A binder for this site on a GNAT-family acetyltransferase from Methanosarcina thermophila faces a mixed chemical problem. The surface is mostly β-strand, rich in valine and isoleucine but interrupted by charged side chains and bordered by loops and helix. A partner must cover the nonpolar parts without leaving polar groups unsatisfied.

Target sequence: MDSPKSFVRVAYNQSKNIIIGVAVSSIISEYPWSKKYGVIADIVVDSNFRRMGVGKKLVEDAENLLKTNFVKDIFIEINNDNTISKSFFSKLSYRIISVTACKRID

Starting nanobody: QVQLQESGGGLVQAGGSLRLSCAASGSSSAFFLMGWYRQAPGKQRELVAHSIRNHGSIYADSVKGRFTISRDNAKNTVYLQMNSLKPEDTAVYYCNALERLRGGSGRHYWGQGTQVTVSS

Backbone model:
Amino acid sequence: MDSPKSFVRVAYNQSKNIIIGVAVSSIISEYPWSKKYGVIADIVVDSNFRRMGVGKKLVEDAENLLKTNFVKDIFIEINNDNTISKSFFSKLSYRIISVTACKRID
Amino acid sequence: QVQLQESGGGLVQAGGSLRLSCAASGSSSAFFLMGWYRQAPGKQRELVAHSIRNHGSIYADSVKGRFTISRDNAKNTVYLQMNSLKPEDTAVYYCNALERLRGGSGRHYWGQGTQVTVSS
């Protein structure tokens, strides 16, 4: 039974004593012989603390953690209409490598 | 409008147990974080525990092994099982939820608090 390794990292604001950001990432290795890769599953930043670099620091922390676990490829899924996230990750050197399309049948 | 309602607080003897509940209403989305902070008189508010949707939980060191957070996503409700209670656990316990907004933003909501008093 596979046990994917997951990391939850938080940004804590000490003056307000509150979590202001969270990043969730995982290492995926389907088989013992397969190359493992990373996924940044979620990044959330408190809206009152935006534009202070919290999101960038959370991503960089997640990347460093994945790097120390010998992960070279990091993936994230972004909804096509989420232009803010697309711009944010593009500035962090992420590039689009695939798209997923769907059709609802009534 | 999002509303958080705590319940389950009260007076208990040291070594006893309490179970807190916090139900969220007024939002159709599941919250990314749901959990608890506490504040004792004259002290700063501190994190107690957070449940991170589908990704586990975070605990303050002072409560690890004694408190357990759990979550019912269908009911938008979080629970805090508090065992082996000590007088220093006496505080107002506040429910907190972080709603995910579009674009990776989040918004915090707070409950009104429930008093927990642990007598020696």
């Amino acid at each position: 039974m596979d046990s994917p390794k997951s990391f939850v990292r938080v940004a804590y604001n000490q003056s307000k004593n509150i979590i202001i950001g969270v990043a969730v990432s995982s290492i995926i290795s389907e088989y013992p012989w397969s190359k493992k890769y990373g996924v940044i599953a979620d990044i959330v930043v408190d809206s009152n603390f935006r534009r202070m670099g919290v999101g960038k620091k959370l991503v960089e922390d997640a990347e460093n953690l994945l790097k120390t676990n010998f992960v070279k490829d990091i993936f994230i899924e972004i909804n096509n209409d989420n232009t803010i996230s697309k711009s944010f990750f593009s500035k962090l050197s992420y590039r689009i490598i695939s798209v997923t399309a769907c059709k609802r049948i009534d | 409008q999002v509303q958080l309602q705590e319940s389950g607080g009260g007076l208990v003897q040291a070594g006893g147990s309490l179970r807190l509940s916090c139900a969220a209403s007024g939002s159709s989305s599941a919250f990314f974080l749901m959990g608890w902070y506490r504040q004792a008189p004259g002290k700063q508010r501190e994190l107690v525990a957070h449940s991170i949707r589908n990704h586990g939980s975070i605990y303050a060191d002072s409560v690890k092994g004694r408190f357990t957070i759990s979550r019912d996503n269908a009911k938008n409700t979080v629970y805090l099982q508090m065992n082996s209670l000590k007088p220093e656990d006496t505080a107002v316990y506040y429910c907190n939820a972080l709603e995910r907004l579009r674009g990776g933003s989040g918004r915090h909501y707070w409950g009104q608090g429930t008093q927990v008093t642990v007598s020696s």

All structures and binding effects described here are inferred by computation, and none has been observed experimentally. Numbering runs sequentially along each chain rather than following an antibody scheme. Every substitution is in the nanobody, and each mutant is made from and compared with the running best, initially the starting design.

## Mutant 1

This mutant has leucine in place of Phe32 and aspartate in place of Gly106. Phe32, in CDR1, lies against target Val22, Asp42 and Val44, while Gly106, in CDR3, hydrogen-bonds through its backbone to target Val45 and Ser47.

It is predicted to bind far worse and is dropped. No reliable bound arrangement emerges. A charged side chain may not fit where the backbones meet, though either substitution could be responsible.

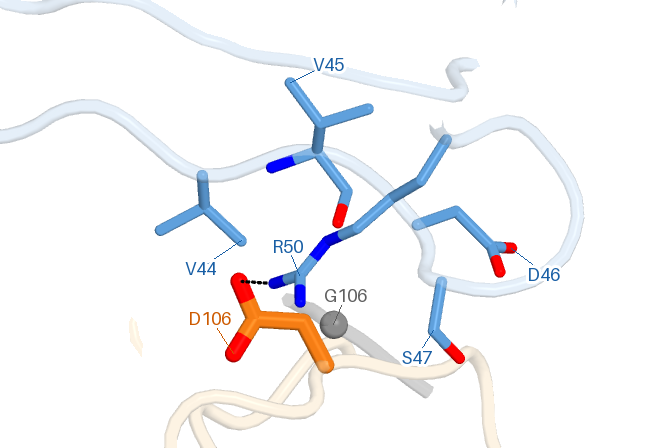
Aspartate in place of Gly106 near target Val45, Asp46 and Ser47, with the old side chain gray, the new one orange and target residues blue. Here and below, any dashes link polar atoms that lie close in one sampled model; a bond that most other predictions lack is treated as absent in the text.

## Mutant 2

CDR3 receives lysine in place of Arg100, leucine in place of Gly104 and aspartate in place of Ser105. Arg100 forms a salt bridge with target Asp42, Gly104 pairs its backbone with target Val45, and Ser105 hydrogen-bonds to target Arg50.

Predicted binding is better, making this the running best. Lys100 keeps the salt bridge, Leu104 keeps the backbone bond while reaching target Phe88, and Asp105 forms a salt bridge with Arg50. The binder's Gly103 also gains backbone hydrogen bonds to target Asn82 and Ser85. Added nonpolar burial and charge pairing probably contribute, in unknown proportions.

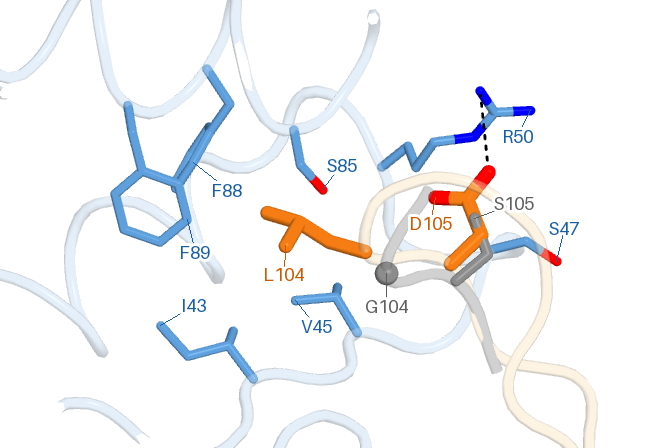
Leucine in place of Gly104 and aspartate in place of Ser105, with target Val45, Arg50 and Phe88.

## Mutant 3

Valine goes in place of Ile58, arginine in place of Asp105 and phenylalanine in place of His108. Ile58 only grazes the target, and Asp105 pairs with target Arg50. His108 contacts target Ile18 and Asp46 and hydrogen-bonds to the backbone of target Ile19.

The mutant is predicted to bind worse and is set aside. Arg105 brings positive charge close to Arg50, Phe108 cannot make the hydrogen bond, and Val58 has no lasting contact. Repulsion and lost polar bonding are both plausible causes.

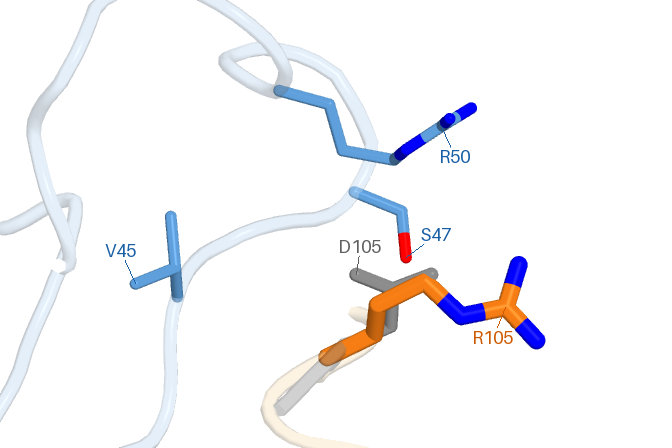
Arginine in place of Asp105, with target Ser47 and Arg50.

## Mutant 4

The substitutions are leucine in place of Phe32 and, in CDR2, valine in place of Ile52 and tyrosine in place of His55. Phe32 covers target Val22, Asp42 and Val44, and Ile52 touches target Val8. His55 rests on target Val24 and hydrogen-bonds to Asp42.

The combination is predicted to bind better and becomes the running best. Leu32 and Val52 retain their predecessors' partners, while Tyr55 gives up the hydrogen bond and spans target Val24 and Ala41. Better nonpolar fit may explain the gain. Leucine's acceptance here points to Asp106 as the likelier problem in mutant 1.

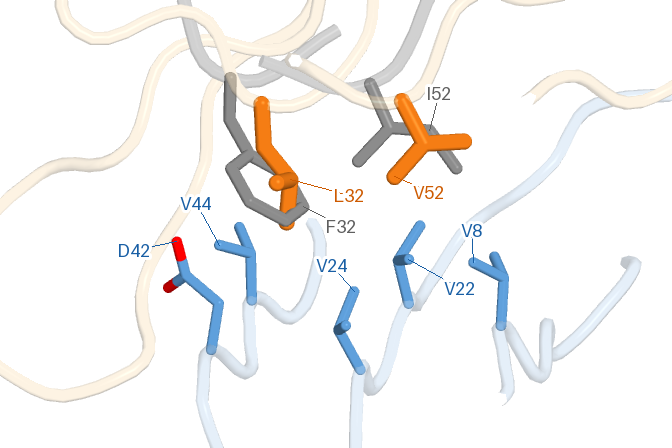
Leucine in place of Phe32 and valine in place of Ile52, with target Val8, Val22 and Val44.

## Mutant 5

Here arginine stands in place of Gly103 and glycine in place of Asp105. Gly103 bonds through its backbone to target Asn82 and Ser85, and Asp105 pairs with target Arg50.

Binding is predicted to be much worse, so neither is kept. Arg103 leans on target Ile84 without those hydrogen bonds, and Gly105 only brushes the surface. The new contact apparently cannot repay the lost polar interactions.

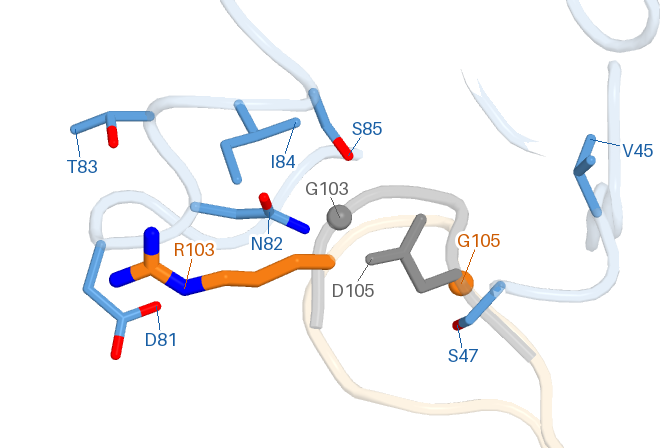
Arginine in place of Gly103 and glycine in place of Asp105, with target Ser47, Asn82, Ile84 and Ser85.

## Mutant 6

CDR3 takes isoleucine in place of Leu98, tryptophan in place of Glu99 and phenylalanine in place of Leu104. Leu98 rests on target Val44, which Glu99 scarcely reaches, and Leu104 contacts target Val45 and Phe88.

This mutant is discarded, being predicted to bind far worse. Ile98 still touches Val44, Trp99 finds no stable partner, and Phe104 extends to target Ile43 and Ser85, while the binder's Gly103 loses its bond to Ser85. The contacts do not clearly explain so large a drop, though bulkier residues may distort the loop.

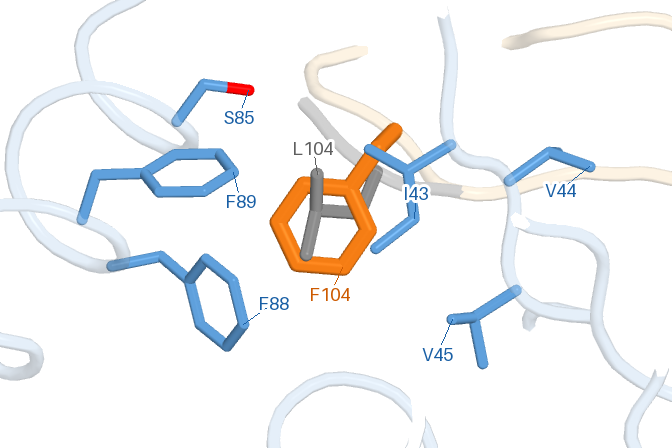
Phenylalanine in place of Leu104, with target Ile43, Val45, Ser85 and Phe88.

## Mutant 7

Phenylalanine in place of Leu104 now accompanies valine in place of Leu33 and alanine in place of Val52. Leu104 meets target Val45 and Phe88, Leu33 covers target Ile19 and Val22, and Val52 touches target Val8.

The prediction is for worse binding, and the running best stands. Val33 no longer reaches Ile19, and Ala52 offers Val8 less surface. Phe104 again spreads wider as Gly103 loses its bond to target Ser85. Thinner packing on the strands or crowding beside the helix could be responsible.

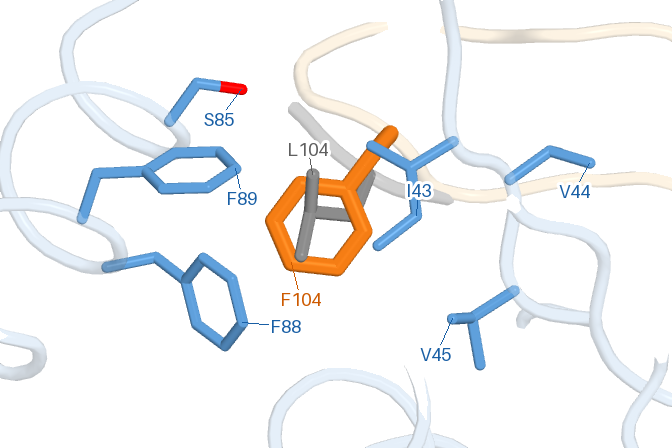
Phenylalanine in place of Leu104, with target Val45, Ser85, Phe88 and Phe89.

## Mutant 8

CDR2 carries glutamine in place of Val52 and valine in place of Ile58. In the running best, both original residues contact target Val8.

The pair is predicted to bind far worse and is rejected. Gln52 still meets Val8, but Val58 falls away, and the binder's Tyr55 loses target Ala41. A polar amide is probably a poor cover for this nonpolar patch, especially beside a shortened neighbor.

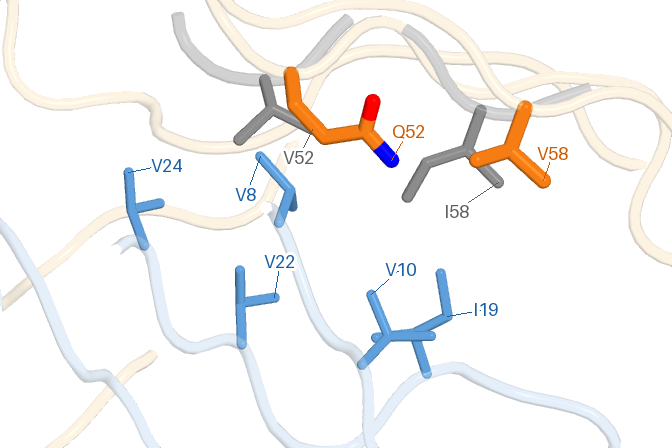
Glutamine in place of Val52 and valine in place of Ile58, with target Val8, Val10 and Val24.

## Mutant 9

This mutant combines valine in place of Leu32, threonine in place of Arg53 and arginine in place of Tyr55. Leu32 touches target Val22, Asp42 and Val44, Arg53 forms a salt bridge with Asp42, and Tyr55 spans target Val24 and Ala41.

Predicted binding is essentially unchanged, and the running best stays. Val32 keeps the valine contacts, Thr53 loses the salt bridge, and Arg55 retains Val24. The losses appear tolerable, perhaps because the binder's Lys100 still pairs with Asp42.

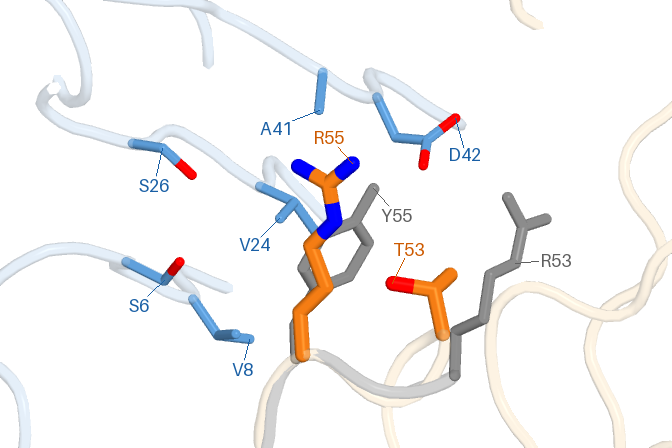
Arginine in place of Tyr55 and threonine in place of Arg53, with target Val24, Ala41 and Asp42.

## Mutant 10

Phenylalanine is put in place of Tyr55, which lies on target Val24 and Ala41. Arginine is put in place of Gly106, whose backbone bonds to target Val45 and Ser47.

The mutant is predicted to bind much worse and goes no further. It yields no trustworthy model of the complex. Since Phe55 removes only a hydroxyl, bulk at position 106 is the stronger suspect.

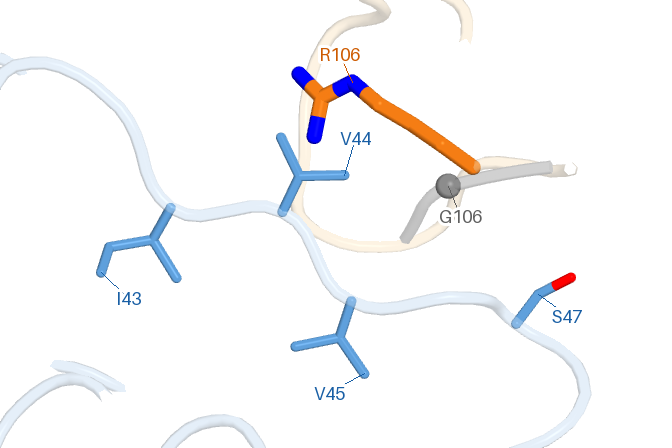
Arginine in place of Gly106, with target Val44, Val45 and Ser47.

## Mutant 11

The changes are glutamate in place of Tyr55, aspartate in place of Glu99 and isoleucine in place of Asp105. Tyr55 covers target Val24 and Ala41, Glu99 grazes target Val44, and Asp105 pairs with target Arg50.

Far worse binding is predicted, and all are dropped. Ile105 touches Arg50 but cannot balance its charge. Glu55 hydrogen-bonds to target Ser6 yet sets a carboxylate against target Val8 and Val24, while Asp99 remains peripheral. The binder's Gly103 also loses its hydrogen bonds. Poor chemical matching at positions 55 and 105 is a likely cause.

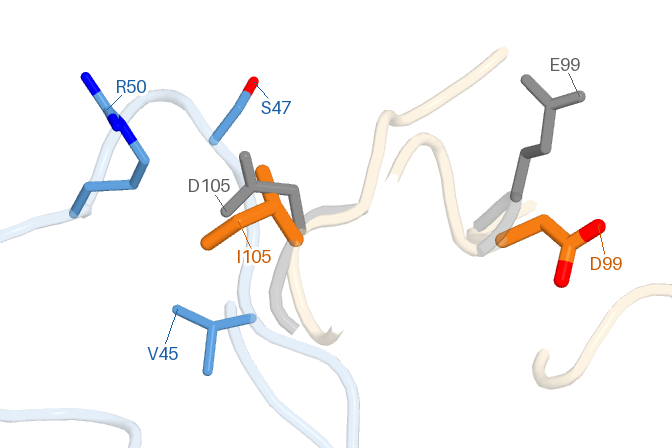
Isoleucine in place of Asp105 and aspartate in place of Glu99, with target Val45, Ser47 and Arg50.

## Mutant 12

Glutamate appears in place of Leu32, lysine in place of His50 and tyrosine in place of Arg53. Leu32 lies on target Val22, Asp42 and Val44, the binder's His50 brushes target Ile19, and Arg53 pairs with Asp42.

This set is predicted to bind far worse and is not retained. Glu32 places negative charge beside Asp42 and loses Val22, Tyr53 makes no persistent contact, and Lys50 stays marginal. Because losing Arg53 is tolerated in mutant 9, the misplaced acid is the likelier cause.

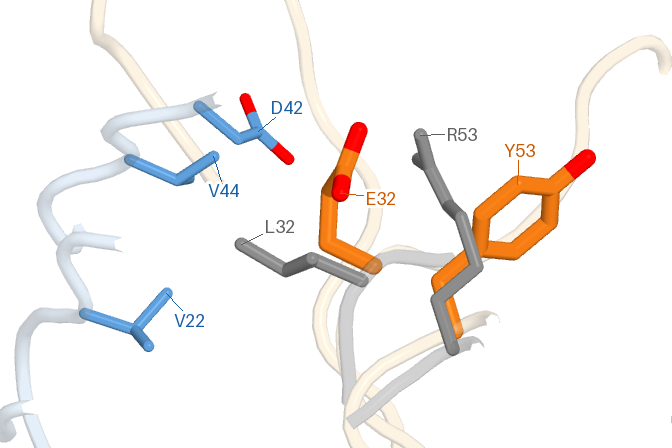
Glutamate in place of Leu32 and tyrosine in place of Arg53, with target Val22, Asp42 and Val44.

## Mutant 13

This mutant has glycine in place of Ser29, arginine in place of Lys100 and alanine in place of Gly106. Ser29 has no regular partner, Lys100 pairs with target Asp42, and Gly106 bonds to target Val45 and Ser47.

It is predicted to bind about equally well, leaving the running best in place. Gly29 stays clear, Arg100 keeps the salt bridge, and Ala106 preserves the backbone bonds while touching target Val44. A methyl group apparently fits. The binder's Gly103 loses its hydrogen bonds, suggesting that they are not essential.

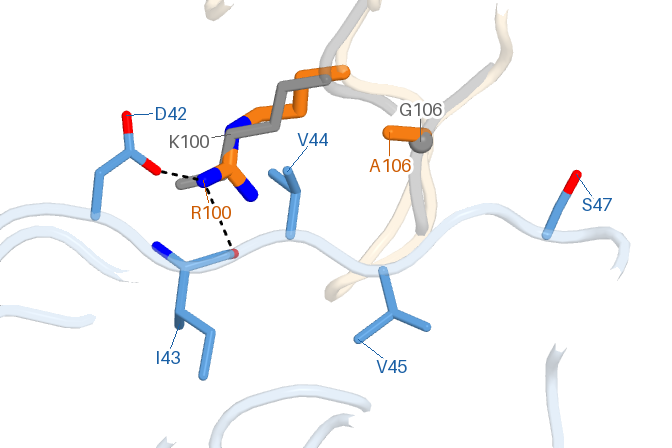
Alanine in place of Gly106 and arginine in place of Lys100, with target Asp42, Val44, Val45 and Ser47.

## Mutant 14

CDR1 receives tyrosine in place of Ala30 and valine in place of Leu32. Ala30 makes no sustained contact, whereas Leu32 touches target Val22, Asp42 and Val44.

The result is predicted to bind better and takes over as the running best. Tyr30 lies against Asp42 and hydrogen-bonds to it, Val32 keeps the valine contacts, and the binder's Lys100 gains a bond to the backbone of target Ile43. The smaller valine may leave room for a polar partner better suited to the carboxylate, although neither substitution is tested alone.

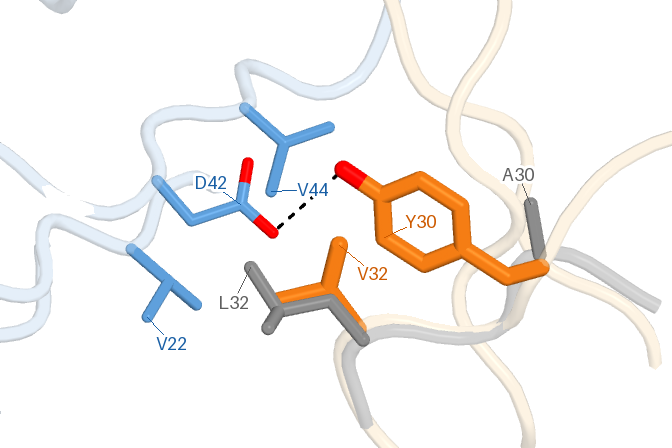
Valine in place of Leu32 and tyrosine in place of Ala30, with target Val22, Asp42 and Val44.

## Mutant 15

Leucine goes in place of Tyr30, glutamate in place of Asp105 and histidine in place of Gly106. The originals engage target Asp42, target Arg50 and the target backbone at Val45 and Ser47, respectively.

Predicted binding is far worse, and the mutant is abandoned. No dependable complex is obtained. Leucine cannot supply tyrosine's hydrogen bond, but the result most resembles the earlier mutants with large side chains at position 106.

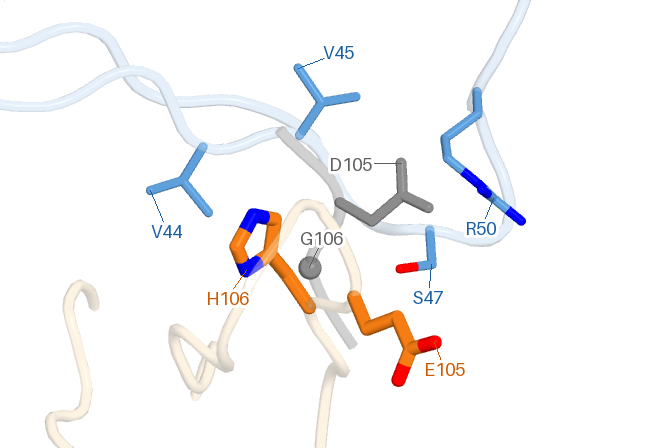
Histidine in place of Gly106 and glutamate in place of Asp105, with target Val45, Ser47 and Arg50.

## Mutant 16

The substitutions are lysine in place of Leu33, methionine in place of Tyr55 and threonine in place of Asn96. Leu33 covers target Ile19 and Val22, Tyr55 spans target Val24 and Ala41, and Asn96 just reaches target Ile18.

The mutant is predicted to bind much worse and is not adopted. Lys33 keeps leucine's partners but brings charge onto a nonpolar patch, probably at a cost in desolvation. Met55 loses Ala41, Thr96 has no steady contact, and the binder's His108 slips off Ile18.

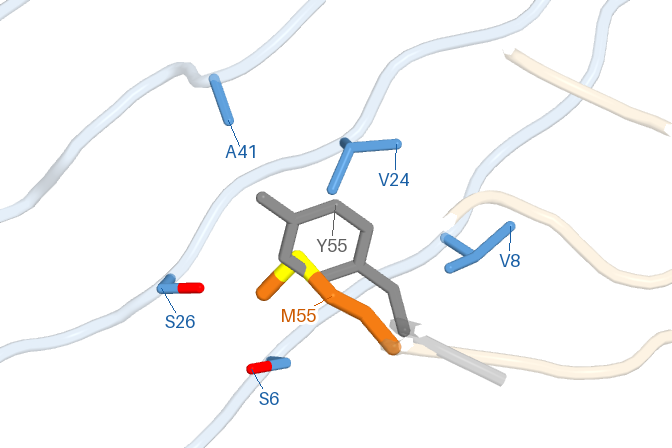
Methionine in place of Tyr55, with target Val8, Val24 and Ala41.

## What the site asks of a binder

The best design is mutant 14, which carries forward the gains of mutants 2 and 4. It is predicted to bind far better than the start, with a confidently modelled interface.

Final nanobody: QVQLQESGGGLVQAGGSLRLSCAASGSSSYFVLMGWYRQAPGKQRELVAHSVRNYGSIYADSVKGRFTISRDNAKNTVYLQMNSLKPEDTAVYYCNALEKLRGLDGRHYWGQGTQVTVSS

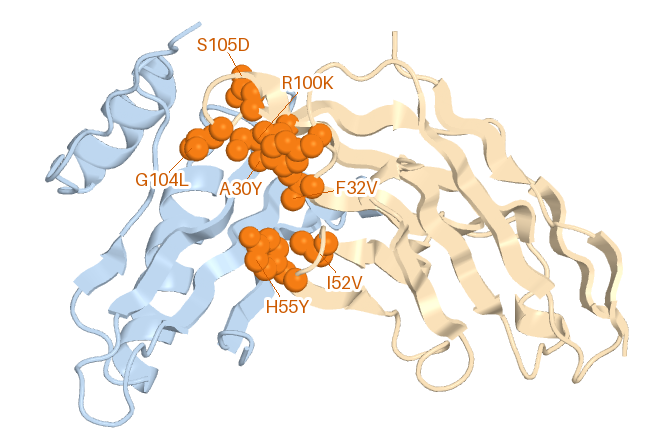
The final complex, with the target pale blue, the binder pale orange and side chains that differ from the start as orange spheres.

The predictions favor a CDR3 whose backbone pairs with target Val45 and Ser47, with glycine or alanine at binder position 106. Beside it, they favor Leu104 against target Phe88 and Asp105 opposite target Arg50. Target Asp42 is best served by lysine or arginine at binder position 100 and a hydrogen-bonding Tyr30, with Arg53 apparently more dispensable.

On the nonpolar strands, the favored binder residues are valine or leucine at 32, Leu33, Val52, Tyr55 and Leu98, together covering target Val8, Ile19, Val22, Val24 and Val44. The binder's Tyr37, His108 and Trp110 remain around target Ile18, and its Arg45 bonds to the backbone of target Lys16.

With the caution that every mutant combines substitutions, the predictions disfavor large side chains at 106, phenylalanine at 104, shortening Ile58, like charges beside target Asp42 or Arg50, and charged or polar side chains at binder positions 32, 33 and 52.